User: How does a binder grip a surface where a few greasy side chains lie among charges of both signs? My target is a DUF2795 domain-containing protein from Saccharopolyspora, and my design is a 91-residue minibinder.

Target: MSGPPRGELLRLLSGVDYPATKQQIHEKLVAQGAPPACLAALEDLPEGTYVEPDTALQAIPYQSG

Starting binder: VRRRFERRVRRLERRLAKHLGGRRAREAVREILLALVKGGSSGATKLLLKILDEEAPGISERDADEAFDALLDVQVFFRANEREATAIILA

Predicted starting complex, target first:
């Protein structure tokens, strides 16, 4: 099991105020107390600005396993 | 497109019905779909979070995550078929 469930990650991403950069997303999830597996998955998110949570989640190169 | 979209919507509805009952789940799904049209996936995910927090406070994290997984399927389909899905939602 290589990544967090997609639903868990989407739930956590729902708290982010979009548009948001990778760094802003990471800071928000840390503030929300996201599990280490979710923070680790977020490290693989490409740098950039994301405008919606579903596209941010889909941009992580590998999401389940 | 309509049948495939409605299948994903019914999956979301079933996840919510487990905690809200069938009548309220149908209403909540309609509200979420309208939020998706008006506020994009951000609007829909924020509304689902609010509904679960307010109306299903005893929901397990696993069940909440399953509801968000079902919503993701709807959002991905909506994005790929936006004009047709919007017409279905607003009909």
């Amino acid at each position: 099991m290589s990544g967090p469930p997609r639903g868990e990650l989407l739930r956590l991403l729902s708290g982010v105020d979009y548009p948001a950069t990778k760094q802003q997303i990471h800071e928000k999830l840390v503030a929300q107390g996201a599990p280490p597996a979710c923070l680790a998955a977020l490290e693989d998110l490409p740098e950039g600005t994301y405008v919606e949570p579903d596209t941010a989640l889909q941009a992580i190169p590998y999401q389940s396993g | 497109v309509r049948r495939r979209f409605e299948r994903r919507v019914r999956r979301l509805e079933r996840r919510l019905a487990k905690h809200l009952g069938g009548r309220r789940a149908r209403e909540a799904v309609r509200e979420i779909l309208l939020a998706l049209v008006k506020g994009g996936s951000s609007g829909a995910t924020k509304l689902l979070l609010k509904i679960l927090d307010e109306e299903a406070p005893g929901i397990s994290e696993r069940d909440a995550d399953e509801a968000f997984d079902a919503l993701l399927d709807v959002q991905v389909f909506f994005r790929a078929n936006e004009r047709e899905a919007t017409a279905i939602i607003l009909a």

Advisor: It has to cover the nonpolar parts while leaving the charges a partner or access to water. Here the binder's third and fourth helices face target Gly7, Leu10 and Leu57, which lie among basic Arg6 and Arg11 and acidic Glu8, Glu52 and Asp54. All the structures and binding effects are computed, not measured. Each step edits the template, meaning the best design so far.

User: On binder helix 4, Ala64 grazes target Arg11, and Phe68 rests against target Gly7, Leu10 and Arg11. Does A64S with F68R enhance binding?

Advisor: No, predicted binding falls sharply, and the variant cannot be placed reliably on the target. A charge replacing the ring beside target Leu10 is a plausible cause, but this step cannot separate the edits.

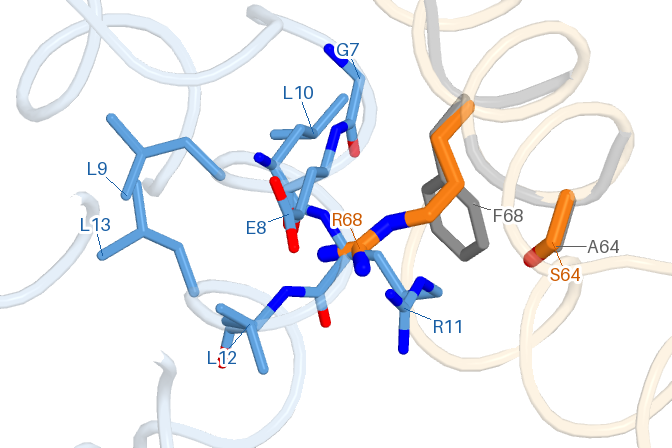
F68R and A64S laid onto the template's pose near target Gly7, Leu10 and Arg11, with old side chains gray, new ones orange and target residues blue. Only one of the repeated predictions is pictured each time, with dashes for its possible hydrogen bonds; the text goes by what most predictions agree on, which may be fewer bonds.

User: Binder Asp69 forms a salt bridge with target Arg6. Is D69W stronger or weaker than the template?

Advisor: Much weaker, by prediction, with no dependable bound arrangement. The lost charge pair or the bulk of tryptophan could be responsible.

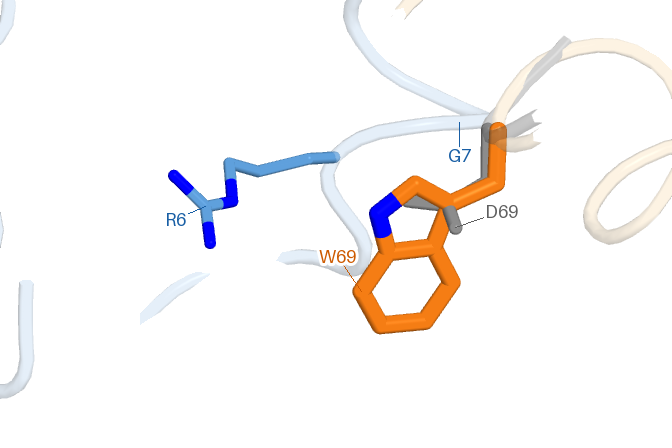
D69W beside target Arg6 and Gly7.

User: Binder Glu61 only brushes target Arg11. Would ordering E61D give me a better binder?

Advisor: No, a roughly equivalent one is predicted. Aspartate keeps the charge but makes no lasting contact, suggesting that the original touch adds little. The template keeps Glu61.

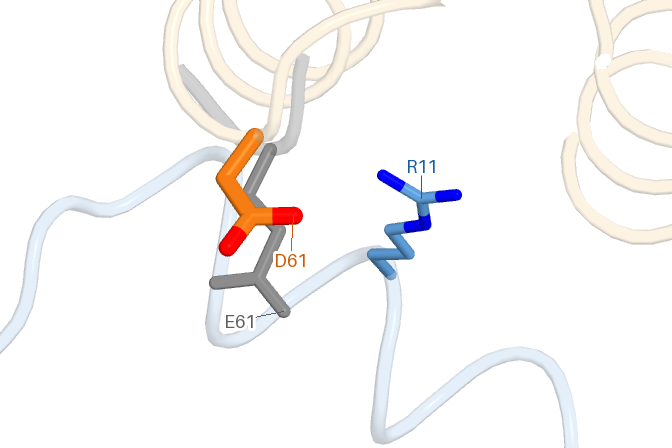
E61D near target Arg11.

User: On binder helix 3, Thr45 lies against target Leu10 and Ser14. Is T45D expected to increase affinity?

Advisor: No, little change is expected. Aspartate touches the same residues, so a compact side chain seems to fit even when charged. Thr45 stays.

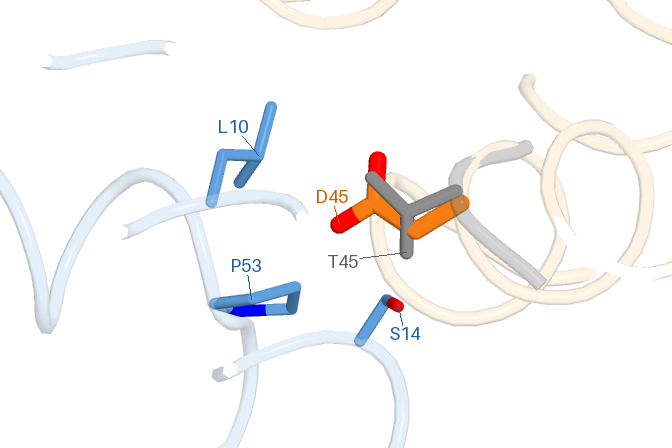
T45D with target Leu10, Ser14 and Pro53.

User: If F68E were the only difference, replacing the ring against target Gly7, Leu10 and Arg11, would binding remain the same?

Advisor: No, it is predicted to drop greatly, and no trustworthy complex emerges. Glutamate could in principle pair with target Arg11, but probably cannot replace the ring's broad nonpolar cover.

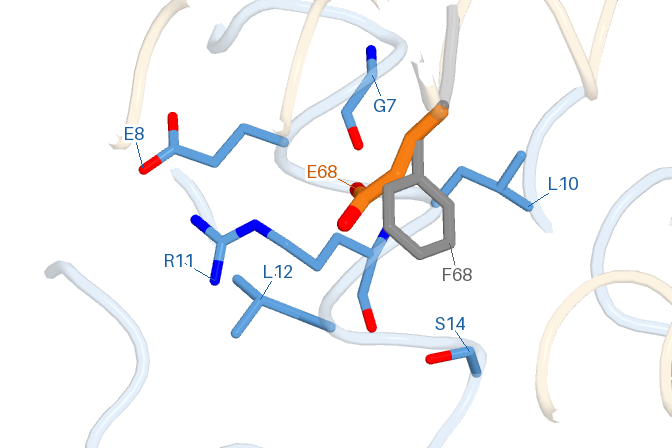
F68E laid onto the template's pose near target Gly7, Leu10 and Arg11.

User: Gln75, on binder helix 4, leans on target Asp54. With Q75L, would the binder hold on more firmly?

Advisor: Yes, more firmly in the prediction, and Q75L enters the template. Leucine still meets target Asp54, while binder Leu72 loses its contact with that residue. Leucine may suit this spot because it is less flexible and easier to strip of water than glutamine, though the contacts alone do not explain the gain.

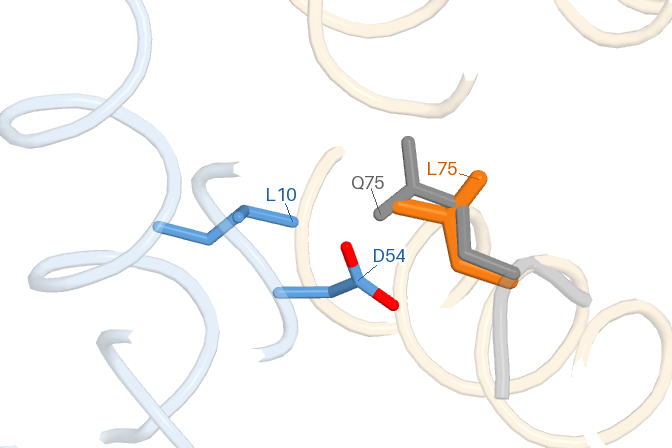
Q75L with target Leu10 and Asp54.

User: Binder Asp65 touches target Gly7 and the like-charged Glu8, and pairs with target Arg11. Binder Arg79 forms salt bridges with target Glu52 and Asp54 and touches Thr55. Does D65Q with R79Q enhance binding?

Advisor: No, it greatly reduces predicted binding, leaving the binder's placement uncertain. Neutral glutamines cannot form those salt bridges, which may explain the loss, but neither edit can be blamed alone.

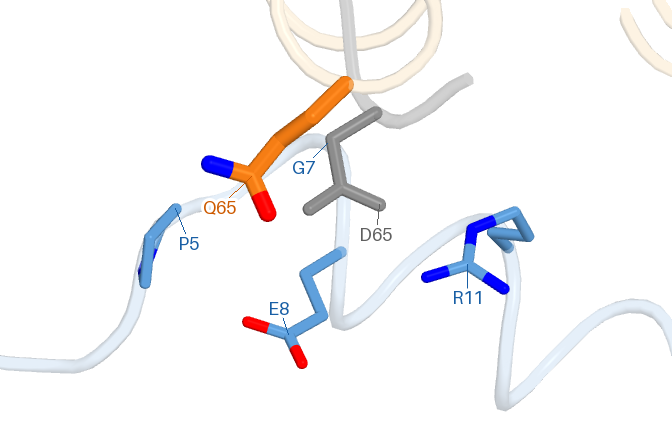
D65Q among target Pro5, Gly7, Glu8 and Arg11.

User: V1M changes a binder loop residue with no regular target contact, and D65V replaces that same aspartate by target Gly7, Glu8 and Arg11. Together, are they stronger or weaker than the template?

Advisor: Stronger, as modelled, and both are carried forward. Binder Met1 makes no lasting contact, while Val65 sits against target Gly7 and Glu8. Binder Glu61 now supplies a salt bridge to target Arg11. Relief of repulsion from target Glu8 is a reasonable explanation, although D65V is not tested alone.

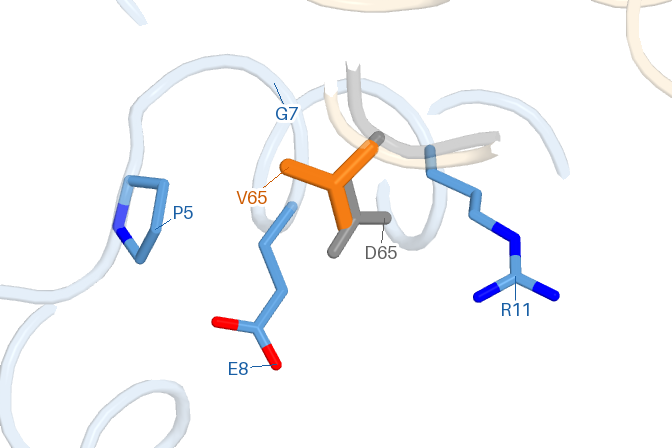
D65V among target Pro5, Gly7, Glu8 and Arg11.

User: Binder Leu75 contacts target Asp54. Would ordering L75K give me a better binder?

Advisor: No, a far worse one is predicted, with no reliable docking. Lysine next to an acid looks attractive, but binder Arg79 already pairs with target Asp54. Another positive charge may crowd that pair or be costly to bury.

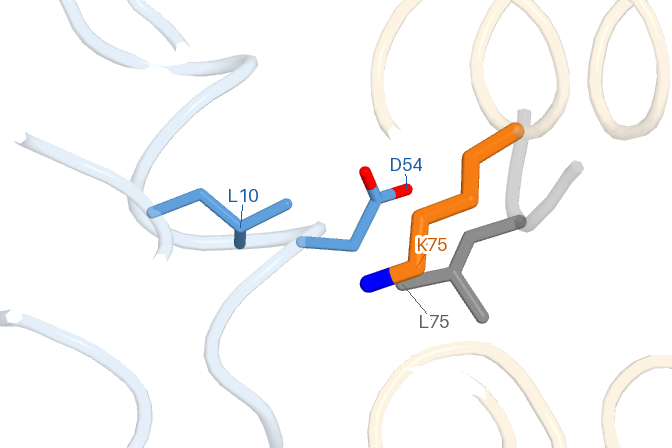
L75K with target Leu10 and Asp54.

User: Binder Thr45 now touches target Leu10, Ser14 and Pro53, and binder Val65 touches target Gly7 and Glu8. Is T45I with V65A expected to increase affinity?

Advisor: No, a large decrease is expected. Ile45 loses target Ser14, and Ala65 loses target Gly7. Binder Ser41 and Ser42 also lose their backbone hydrogen bonds to target Glu52. Isoleucine may displace helix 3 while alanine covers too little, but their shares are unknown.

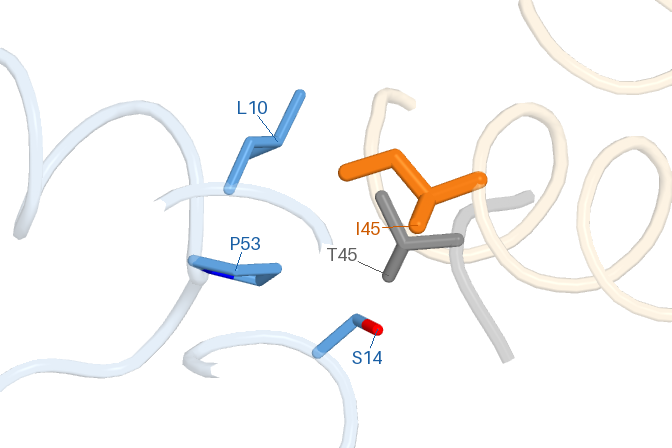
T45I with target Leu10, Ser14 and Pro53.

User: If F68R alone replaced the ring over target Gly7, Leu10 and Arg11, would binding remain the same?

Advisor: No, computed binding falls steeply, and there is no credible bound structure. This isolates the arginine edit. With either charge disfavored, the position appears to need a nonpolar face.

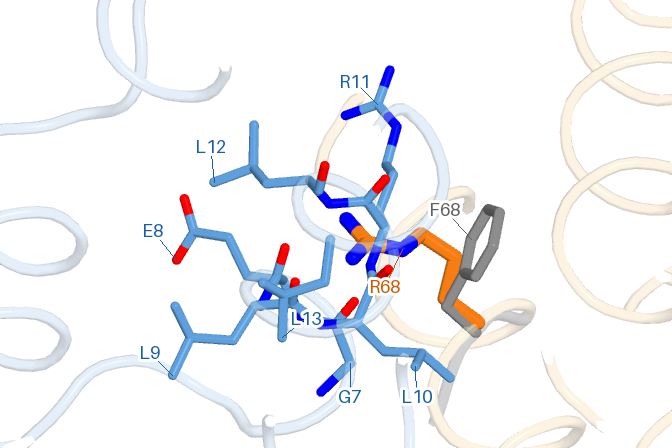
F68R laid onto the template's pose near target Gly7, Leu10 and Arg11.

User: Binder Asp73 pairs with target Arg6 in the starting design but has no stable contact in the template. Would D73N make the binder hold on more firmly?

Advisor: No, about as firmly as before, by prediction. Asparagine finds no regular partner either. The bridge from binder Glu61 to target Arg11 disappears, suggesting that it is dispensable. Asp73 stays.

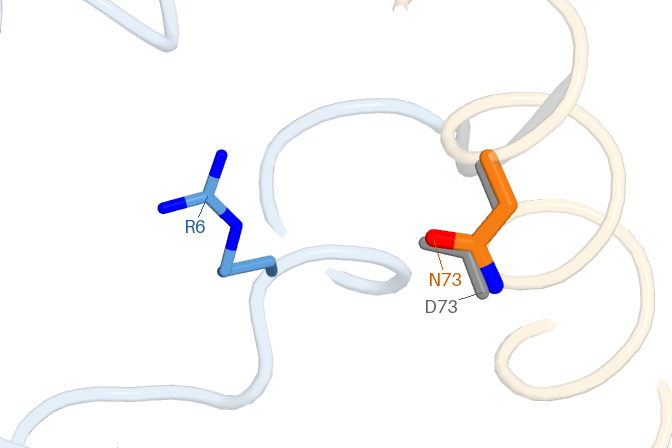
D73N near target Arg6.

User: Lys46, on binder helix 3, starts out hydrogen-bonded to the backbone of target Ser14 and Val16 and paired with Asp17. Does K46R enhance binding when combined with F68R, at the ring covering target Gly7, Leu10 and Arg11?

Advisor: No, predicted binding is far weaker, and the new contacts are uncertain. F68R does comparable harm alone, so this says little about K46R.

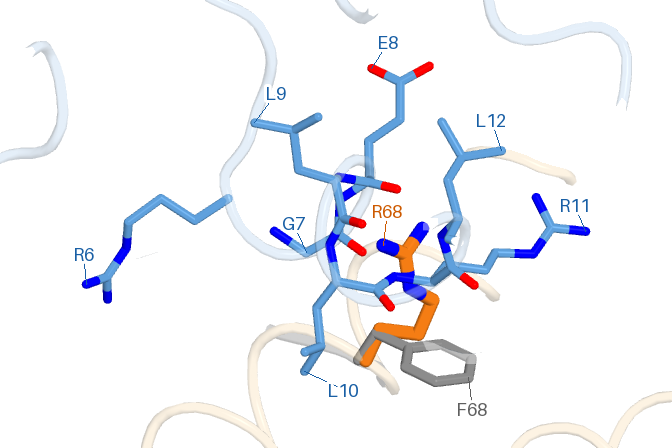
F68R laid onto the template's pose near target Arg6, Gly7, Leu10 and Arg11.

User: Leu72, on binder helix 4, nestles against target Arg6, Leu10 and Leu57. Is L72F stronger or weaker than the template?

Advisor: Stronger in the prediction, so it joins the template. Phenylalanine keeps those contacts and reaches target Asp54 and Gln58. Binder Ser41 also settles against target Asp54, while binder Glu61 loses its bridge to target Arg11. The larger ring probably fills the space between the target's helices more completely.

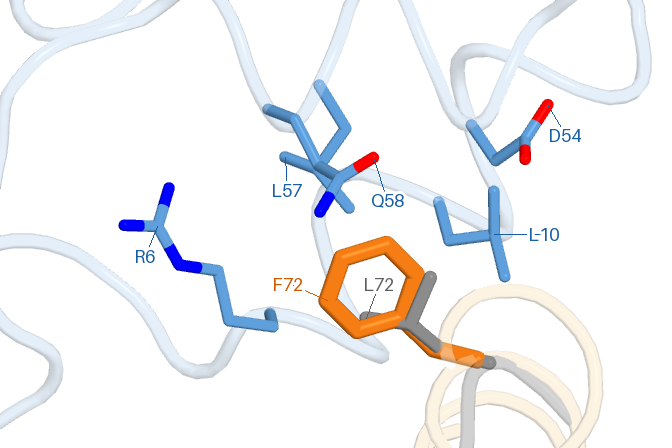
L72F among target Arg6, Leu10, Asp54, Leu57 and Gln58.

User: Binder Thr45 still meets target Leu10, Ser14 and Pro53. Would ordering T45Y give me a better binder?

Advisor: No, a much worse one is expected. Tyrosine trades target Ser14 for Asp54. Binder Ser41 loses its backbone hydrogen bond to target Glu52 and its packing against Asp54, and binder Ser42 leaves target Pro53. The bulk may push helix 3 out of place, and salt bridges regained from binder Asp69 and Asp73 to target Arg6 do not compensate.

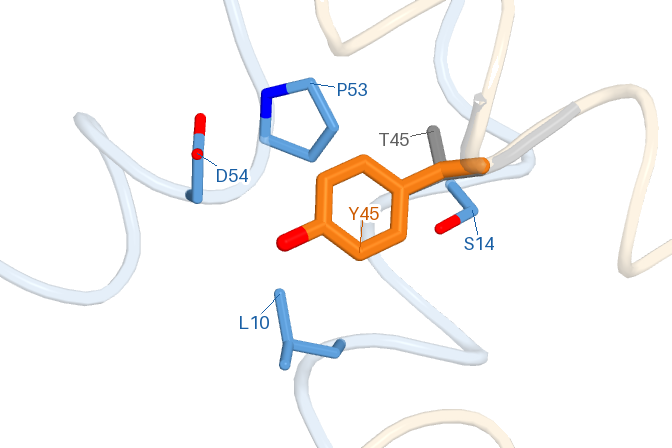
T45Y with target Leu10, Ser14, Pro53 and Asp54.

User: Binder Arg79 bridges target Glu52 and Asp54 and lies against Thr55. Is R79Y expected to increase affinity?

Advisor: No, a large decrease is expected. Tyrosine only skims the acids. Binder Ser41 loses its backbone hydrogen bond to target Glu52, and binder Ser42 and Val65 part from target Pro53 and Pro5, respectively. Binder Asp69 and Asp73 again pair with target Arg6, without rescuing the design. The acidic patch seems to need a positive partner here.

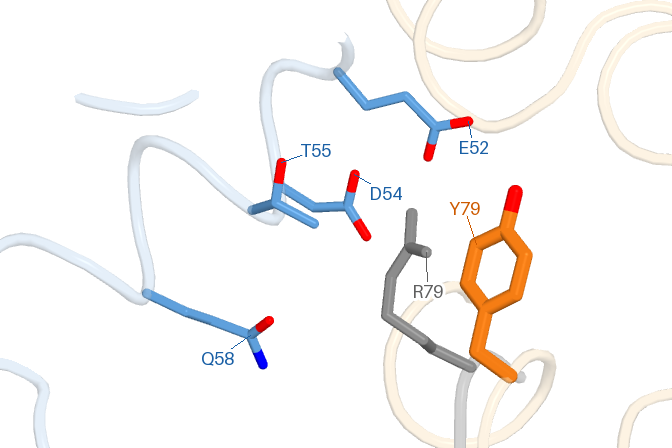
R79Y with target Glu52, Asp54, Thr55 and Gln58.

User: Which design comes out best overall?

Advisor: The one carrying V1M, D65V, L72F and Q75L. It is predicted to bind far better than the start, and its interface is modelled with confidence.

Final binder: MRRRFERRVRRLERRLAKHLGGRRAREAVREILLALVKGGSSGATKLLLKILDEEAPGISERDAVEAFDALFDVLVFFRANEREATAIILA

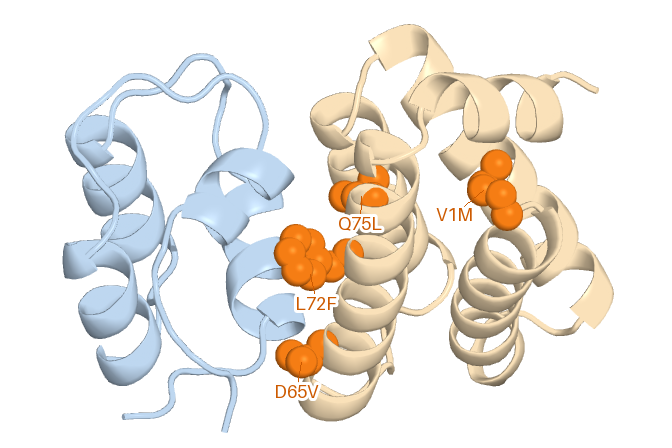
The whole final complex, with the target pale blue, the binder pale orange and side chains that differ from the start as orange spheres.

User: What does this target want from a binder?

Advisor: The predictions favor a nonpolar stripe along binder helix 4. Phe68 covers target Gly7, Leu10 and Arg11, and Phe72 spans target Leu10 and Leu57. Binder Leu75 and Val65 flank these rings, though the evidence for valine comes from paired edits. Beyond the stripe, they favor positive Arg79 on the binder, facing target Glu52 and Asp54.

On binder helix 3, they favor a compact residue at position 45, threonine or aspartate. The best design also keeps hydrogen bonds from binder Ser41 to target Glu52 and Asp54, and from binder Lys46 to the target backbone, although neither residue is tested alone.

The predictions argue against charge at binder position 68, lysine at 75, tryptophan at 69, a bulky ring at 45 and giving up the arginine at 79. A nearby charge on the target is not enough reason to replace a nonpolar contact with the opposite charge.